Edits to an antibody Fv against a bacterial translation initiation inhibitor

Target, a bacterial translation initiation inhibitor: MKRINSAPGTIGPVGPYSQAVISGNLVFTAGQIPAFDGLDSQPETFEEQVRQTLRNLEAILIEAGSDFDHVIKVNSYLTDPAQLEPFNRVYSEVLGHAPPARTTVCVSLWGVSLEIDCIAQLKEA

Starting Fv, numbered sequentially along each chain: VH: EVQLQQSGVELVRAGSSVKMSCKASGYTFTKGYMNWVKQRPGQGLEWIGYNFFHDGSAAYNEKFKGKTTLTVDKSSSTAYMQLRSLTSEDSAVYFCARRGLDLFILGWVYWGQGTTLTVSS VL: DIQMTQIPSSLSASLGDRVSISCRASQDIYKNLNWYQQKPDGTIKLLIYFASKLASGVPSRFSGSGSGTDYSLTISNLEQEDIATYFCQQKYTDTTTFGGGTKLEIK

Modelled complex:
């Protein structure tokens, strides 16, 4: 079992967790948020926050030896139902080609508008 | 206590340039966004652009490209706005503004007191 | 750019009244709408963000509502300190835009 603590271009964990854990051929990522260099780096608009969150997720996957083509499940956490359409717009640009299974819920979050985690497979050697 | 302190009143001639400042105190703002807003009487508020403190980059409202240059000095937590080729239409109050430290709040919690610019012909 | 149409441009009301200010966006902004108060001395503060969420320290007599293109700010039980100009702001697109403002006076 291997633990990923950080990836280039992302903040490290902001609490007591690993950014990803690899077990067998599966990668389990922590929830990614819109920040990339300290918590006050979040973009000014919601759609840009979605893009930044997906960039952070991609960076973690690449560091773990995976990529967006090997994602099998996405969990999305929004803070209001009005965010769903803008979220889907950006999400489709990034993951719409070969979409993984997805769960989306609206919840309270700590200082962010959204969070995304995923489960992926390692790339074949 | 976090405060944004703007530079004082400016009275300048048409055709010249002016550079005004917005200094943060009570917290060191080496990161995040600083926005600038123009207010003419009867025209409400117009967004001019922002600087991103992390890398000093700027984004501009297309209406103000060529008119303005936005810069930051991270070491002093100060943002600057330069307006060039001044005309009477540039006479306004100019505000700096930014988000607070609670990152969930996307509205602008901190506002400077405004800098009044008067352009004389 | 998204145009923000704010109605009325001015409003006169009595202490204790309930008033509403309307803000309409030229397209859906998915609740990315803020309200600001500008006091007569020129100072500006955030009242409401994300259409309906109350900023810290703002009295509960202020409330926001709306979705899609139509939004409103409601002030119940008007007080003397509420004399101000109120502005809505959309922060959905990269070029953020403001409504024209509503000047509130107490008669």
């Amino acid at each position: 079992m291997k633990r990923i603590n950080s990836a280039p271009g992302t903040i490290g964990p902001v609490g007591p967790y690993s950014q990803a854990v690899i077990s067998g051929n599966l990668v389990f990522t922590a929830g990614q948020i819109p920040a990339f260099d300290g918590l006050d780096s979040q973009p000014e608009t919601f759609e840009e926050q979605v893009r930044q969150t997906l960039r952070n997720l991609e960076a973690i996957l690449i560091e773990a030896g995976s990529d967006f083509d090997h994602v099998i499940k996405v969990n999305s956490y929004l803070t209001d139902p009005a965010q769903l359409e803008p979220f889907n717009r950006v999400y489709s640009e990034v993951l719409g080609h070969a979409p993984p299974a997805r769960t989306t819920v609206c919840v309270s979050l700590w200082g962010v508008s959204l969070e995304i985690d995923c489960i992926a497979q390692l790339k074949e050697a | 206590e976090v405060q944004l302190q703007q530079s004082g009143v400016e009275l300048v001639r048409a055709g010249s340039s002016v550079k005004m400042s917005c200094k943060a105190s009570g917290y060191t703002f080496t990161k995040g966004y600083m926005n600038w807003v123009k207010q003419r009487p009867g025209q409400g508020l117009e967004w001019i652009g922002y600087n991103f403190f992390h890398d000093g980059s700027a984004a501009y409202n297309e209406k103000f490209k060529g008119k303005t240059t936005l810069t930051v000095d991270k070491s002093s937590s100060t943002a600057y706005m330069q307006l060039r080729s001044l005309t009477s239409e540039d006479s306004a109050v100019y505000f700096c503004a930014r988000r607070g430290l609670d990152l969930f709040i996307l509205g602008w919690v901190y506002w400077g007191q405004g800098t009044t610019l008067t352009v004389s012909s | 750019d998204i145009q923000m149409t704010q109605i009325p441009s001015s409003l006169s009301a009595s202490l204790g009244d309930r008033v509403s200010i309307s803000c309409r966006a030229s397209q859906d902004i998915y609740k990315n709408l803020n309200w600001y108060q500008q006091k007569p001395d020129g100072t500006i503060k955030l009242l409401i963000y994300f259409a309906s969420k109350l900023a810290s320290g703002v009295p509960s007599r202020f409330s926001g509502s709306g979705s899609g293109t139509d939004y409103s700010l409601t002030i119940s039980n008007l007080e003397q300190e509420d004399i101000a100009t109120y502005f809505c702001q959309q922060k959905y697109t990269d070029t953020t835009t403001f409504g024209g403002g509503t000047k509130l006076e107490i008669k």

All structures and effects on binding are computed rather than measured, and reflect how a structure prediction model judges the interface.

1. Heavy-chain L103P replaces a CDR-H3 leucine that lies against target L39, D40 and G111. The predicted effect is positive, and the variant becomes the incumbent. Proline keeps the L39 and G111 contacts and drops D40. With no contact added, the benefit may come from stiffening the loop.

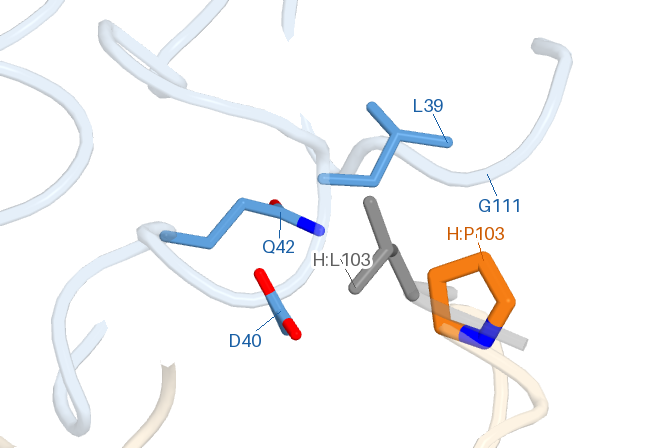
Heavy-chain L103P, with the old side chain gray, the new one orange and target L39, D40, Q42 and G111 blue. These views use one predicted model apiece and draw its polar contacts as dashes; the description keeps to bonds found in a majority of the models.

2. Heavy-chain N35K (CDR-H1) accompanies light-chain K91R (CDR-L3). The asparagine grazes target E44, while the lysine forms a salt bridge with E44 and hydrogen-bonds to its backbone. The predicted effect is strongly negative, so the incumbent stays. The model cannot place this variant reliably. Two larger, cationic side chains may crowd the glutamate, although neither edit is isolated.

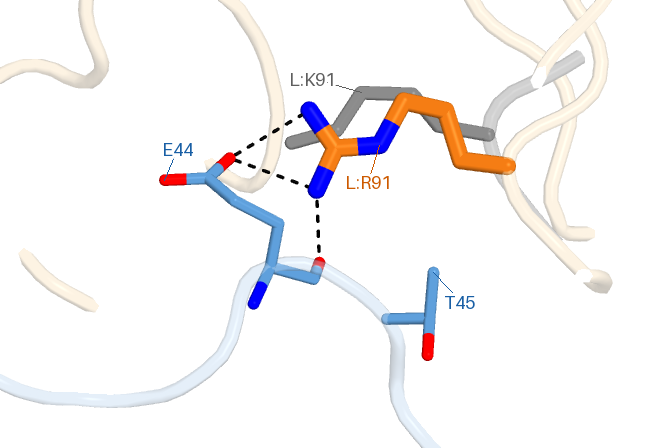
Light-chain K91R beside target E44 and T45.

3. Heavy-chain G32R and F104L change a CDR-H1 glycine that brushes target D40 and a CDR-H3 phenylalanine resting on target L109 and G111. The predicted effect is neutral, and neither is kept. Arginine contacts D40, and leucine meets target G111, V112 and S113. Contacts lost elsewhere, with target S41 and L39, may offset these gains.

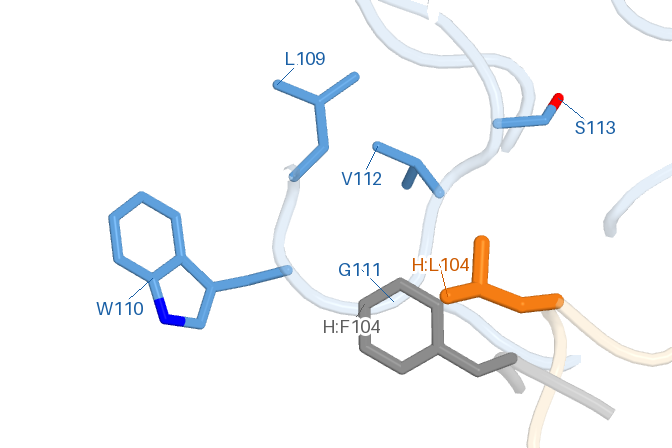
Heavy-chain F104L with target L109 through S113.

4. Heavy-chain W108Y replaces a CDR-H3 tryptophan hydrogen-bonded to target E44. With a positive predicted effect, it is carried forward. Tyrosine hardly reaches E44, but heavy-chain G32 and R99 gain hydrogen bonds to the backbones of target D40 and P43, respectively, and heavy-chain P103 shifts from target L39 to Q42. The smaller ring perhaps lets its neighbors settle closer.

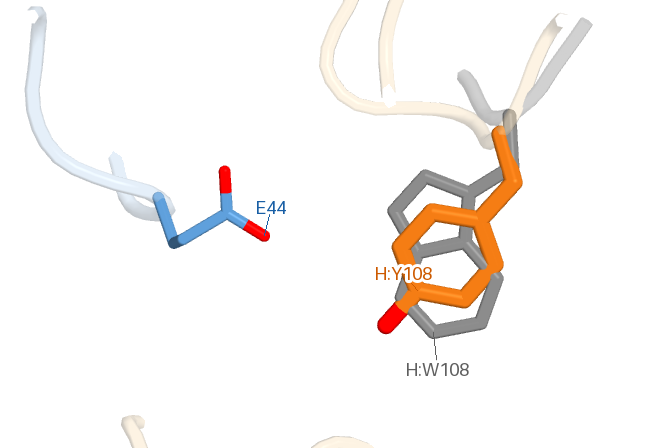
Heavy-chain W108Y near target E44.

5. Heavy-chain N35R removes an asparagine that now hydrogen-bonds to target E44. The edit has a large negative predicted effect and is dropped. No dependable binding arrangement emerges. Together with variant 2, this suggests that the position lacks room for a long cationic side chain, despite the nearby negative charge.

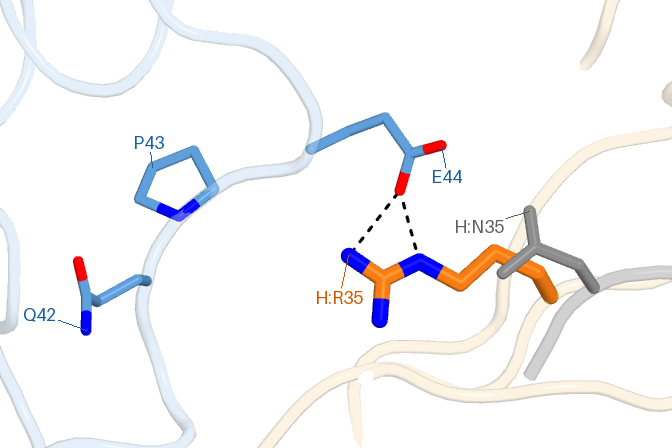
Heavy-chain N35R with target Q42, P43 and E44.

6. Heavy-chain F52L (CDR-H2) and L106A (CDR-H3) shrink a ring touching target F36 and S41 and a leucine touching target T45. The predicted effect is negative, leaving the incumbent in place. The new leucine retains only F36, and alanine makes no stable contact. Contacts elsewhere rearrange, and heavy-chain K31 loses its salt bridge to target D37. Reduced packing is a plausible cause.

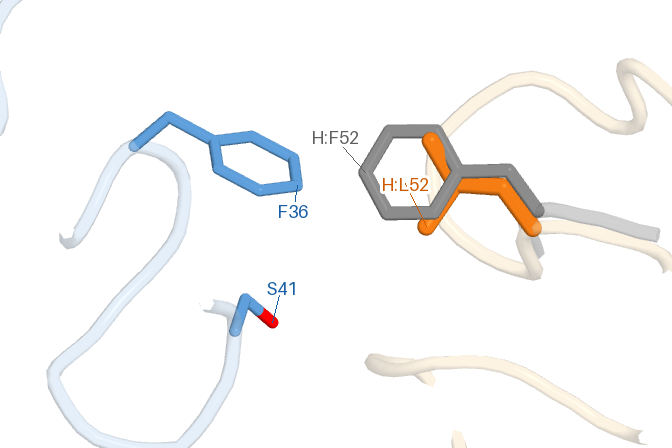
Heavy-chain F52L beside target F36 and S41.

7. Heavy-chain Y33T and F52S remove two rings, the CDR-H1 tyrosine covering target Q42, P43 and E44 and the phenylalanine against target F36 and S41. The pair is predicted to have a negative effect and is discarded. Threonine hydrogen-bonds to E44, but heavy-chain N35 stops doing so, and serine has no lasting partner. As in variant 6, lost aromatic surface probably matters, though neither variant isolates position 52.

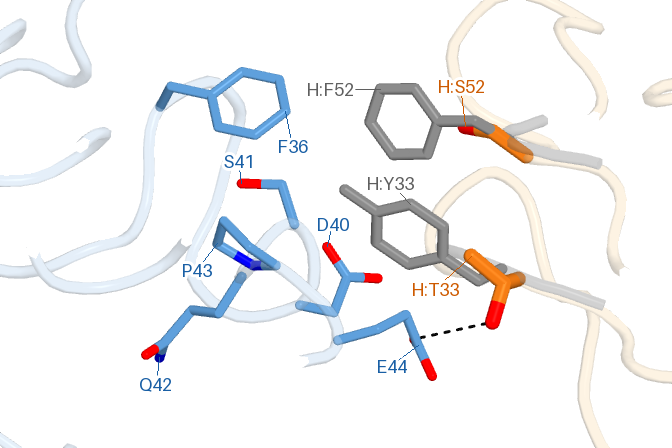
Heavy-chain Y33T and F52S with target F36 and D40 through E44.

8. Heavy-chain F104N replaces a ring now resting on target S113, and light-chain D94P removes a CDR-L3 aspartate close to target E48. The predicted effect is positive, and both edits enter the incumbent. Asparagine hydrogen-bonds to the S113 backbone, and proline sits against E48. Relief of charge repulsion, the new hydrogen bond or both may outweigh the backbone hydrogen bonds lost elsewhere.

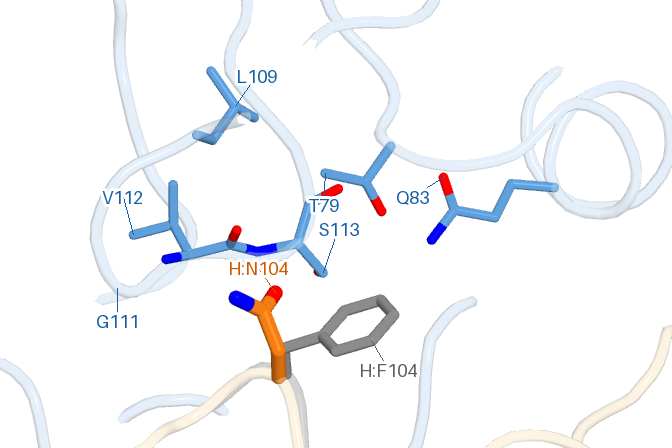
Heavy-chain F104N near target L109, G111, V112 and S113.

9. Heavy-chain R99N and P103L alter CDR-H3, where arginine forms a salt bridge with target E44 and hydrogen-bonds to the backbones of target Q42 and P43, and proline touches Q42 and target G111. A strongly negative predicted effect leaves the incumbent unchanged. Asparagine only skims E44, leucine meets target D40 and Q42, and heavy-chain Y33, F52 and H54 lose some packing. Losing the arginine's interactions probably compounds the reversal of variant 1.

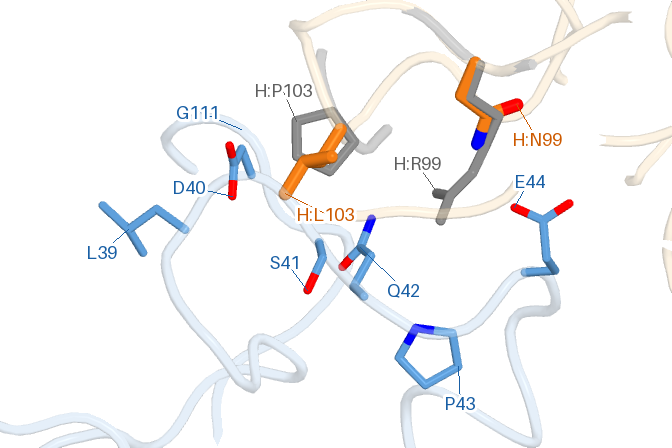
Heavy-chain R99N and P103L with target L39 through E44 and G111.

10. Heavy-chain R99I alone replaces the arginine engaging target Q42, P43 and E44. Its predicted effect is negative, and arginine is retained. Isoleucine makes only marginal contact with E44, while heavy-chain Y50 loses its packing there. A hydrocarbon side chain supplies neither the salt bridge nor the hydrogen bonds, which likely explains the result.

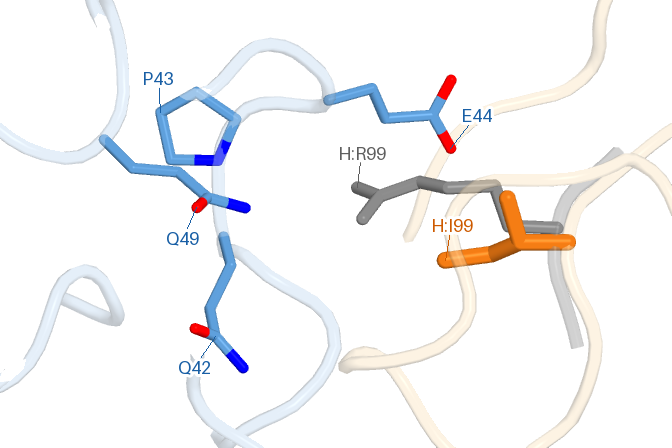
Heavy-chain R99I with target Q42, P43, E44 and Q49.

11. Heavy-chain G32Y and N104W replace the glycine lightly touching target D40 and the asparagine bonded to the backbone of target S113. The predicted effect is large and negative, and both are dropped. The modelled complex is too uncertain to assign contacts. Bulky rings may not fit, but arginine at 32 and phenylalanine at 104 are accommodated in earlier designs, so the cause remains unresolved.

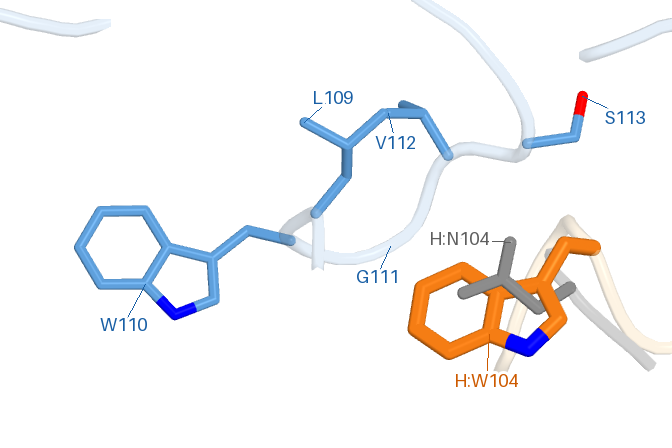
Heavy-chain N104W beside target L109 through S113.

12. Heavy-chain K31N changes a CDR-H1 lysine now only grazing target D37 and D40, and heavy-chain D102P changes a CDR-H3 aspartate with no stable target contact. The predicted effect is positive, making this variant the incumbent. Asparagine hydrogen-bonds to the D37 backbone and, through its own backbone, to D40, while proline meets target G111. Heavy-chain N104 trades its bond to target S113 for G111 packing. Better polar fit, a stiffer loop or less negative charge near an acidic surface could each contribute.

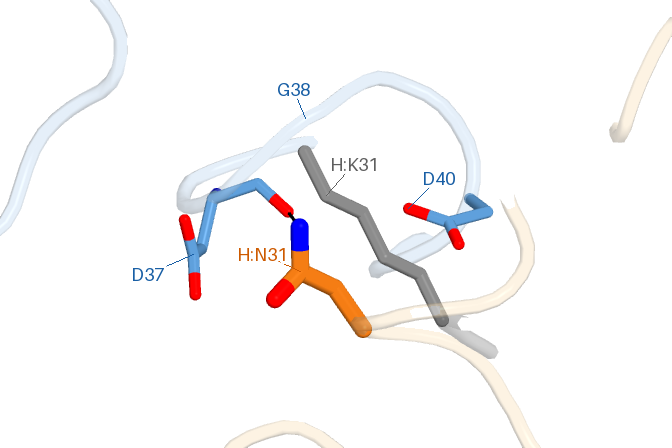
Heavy-chain K31N with target D37, G38 and D40.

13. Heavy-chain R99K changes the arginine at target Q42, P43 and E44. Light-chain Y92H changes a CDR-L3 tyrosine that hydrogen-bonds to target E47 and R89 and lies against target P86. Predicted binding is about the same, and the incumbent stands. Lysine preserves the salt bridge and the Q42 backbone bond, while histidine keeps only E47 packing. Compared with variant 10, this suggests that a cationic hydrogen-bond donor is what position 99 needs.

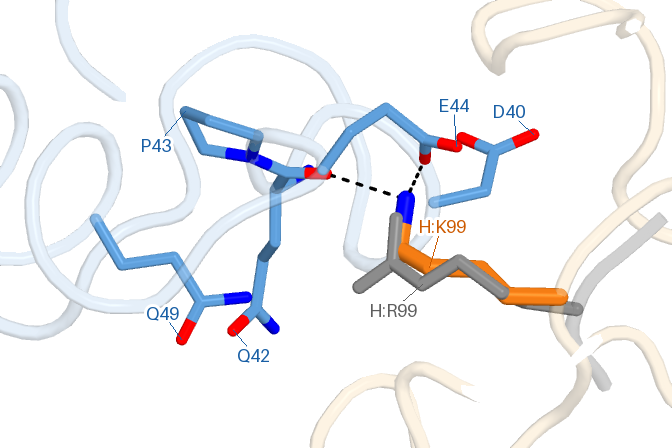
Heavy-chain R99K near target Q42, P43 and E44.

14. Heavy-chain Y33F and light-chain Y92I replace two tyrosines, the first against target Q42, P43 and E44, the second against target E47, P86 and R89. The predicted effect is neutral, so neither is adopted. Phenylalanine keeps P43 and E44, and isoleucine keeps only P86. Both hydroxyls appear dispensable, despite the hydrogen bonds modelled for light-chain Y92.

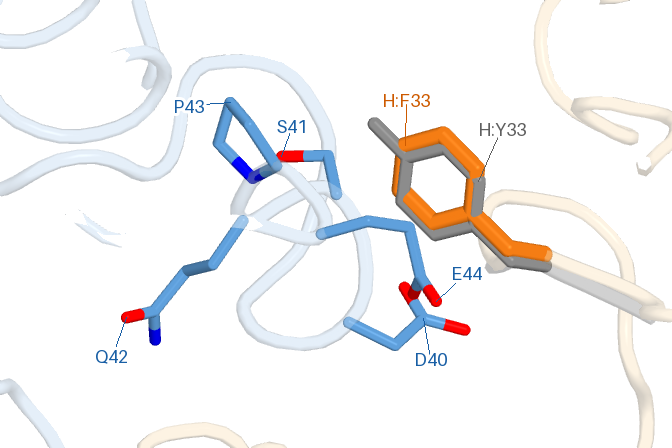
Heavy-chain Y33F with target D40 through E44.

15. Heavy-chain L106I swaps the leucine touching target T45 for its isomer. No appreciable effect is predicted, and leucine stays. Isoleucine holds no steady contact, suggesting that T45 packing matters little and pointing indirectly to heavy-chain F52L as the liability in variant 6.

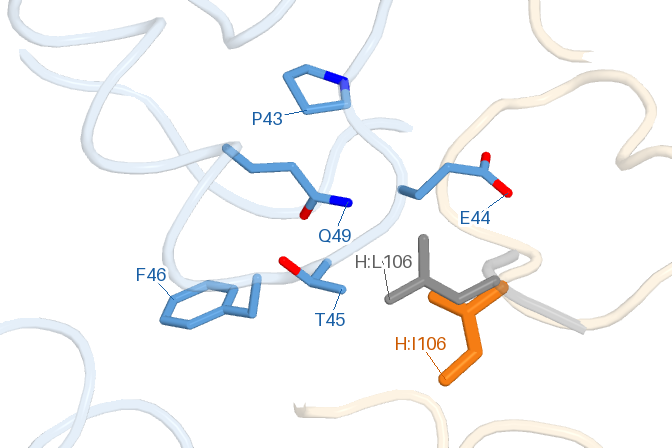
Heavy-chain L106I near target E44, T45 and F46.

16. Heavy-chain Y33F, at the ring over target Q42, P43 and E44, is paired with light-chain P94V, at a proline now barely reaching target T45 and E48. The predicted effect is neutral, and the incumbent remains. Phenylalanine again gives up Q42, and valine rests against E48. A ring at 33 and a small uncharged residue at 94 seem sufficient.

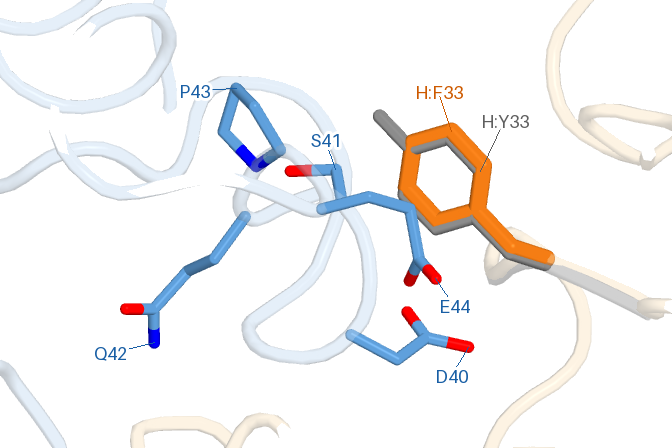
Heavy-chain Y33F beside target Q42, P43 and E44.

The best design is variant 12, carrying heavy-chain K31N, D102P, L103P, F104N and W108Y and light-chain D94P. Relative to the start, the predicted effect is strongly positive, and the interface is modelled with confidence.

Final Fv: VH: EVQLQQSGVELVRAGSSVKMSCKASGYTFTNGYMNWVKQRPGQGLEWIGYNFFHDGSAAYNEKFKGKTTLTVDKSSSTAYMQLRSLTSEDSAVYFCARRGLPPNILGYVYWGQGTTLTVSS VL: DIQMTQIPSSLSASLGDRVSISCRASQDIYKNLNWYQQKPDGTIKLLIYFASKLASGVPSRFSGSGSGTDYSLTISNLEQEDIATYFCQQKYTPTTTFGGGTKLEIK

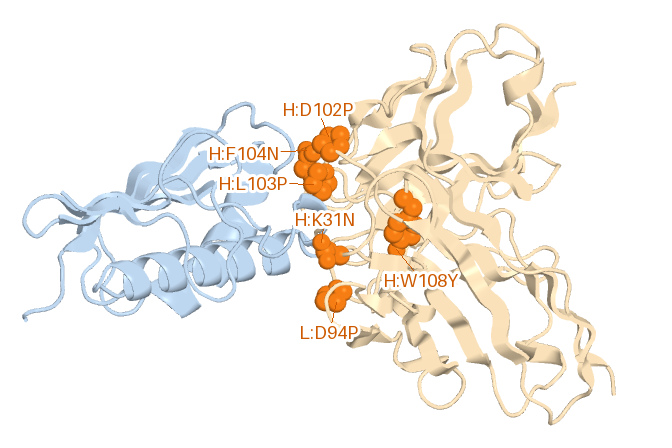
The final complex, with the target pale blue, the binder pale orange and side chains that differ from the start as orange spheres.

The predictions favor a binder that surrounds target E44 with a compact asparagine at heavy-chain 35, arginine or lysine at heavy-chain 99 and lysine at light-chain 91. Aromatic rings at heavy-chain 33 and 52 appear to suit target P43 and F36, and tyrosine is preferred to tryptophan at heavy-chain 108. Proline is favored at heavy-chain 103. Paired edits also support asparagines at heavy-chain 31 and 104, proline at heavy-chain 102 and an uncharged residue at light-chain 94. Light-chain Y30, K31 and F50 contact the target patch from D80 to R89, but their importance is untested.

The predictions disfavor long cationic side chains at heavy-chain 35 and uncharged ones at heavy-chain 99. Less directly, they argue against removing the rings at heavy-chain 33 and 52, placing bulky rings at heavy-chain 32 and 104 together, or leaving an acid beside target E48. Although the site is acidic, positive charge seems to help only where it fits.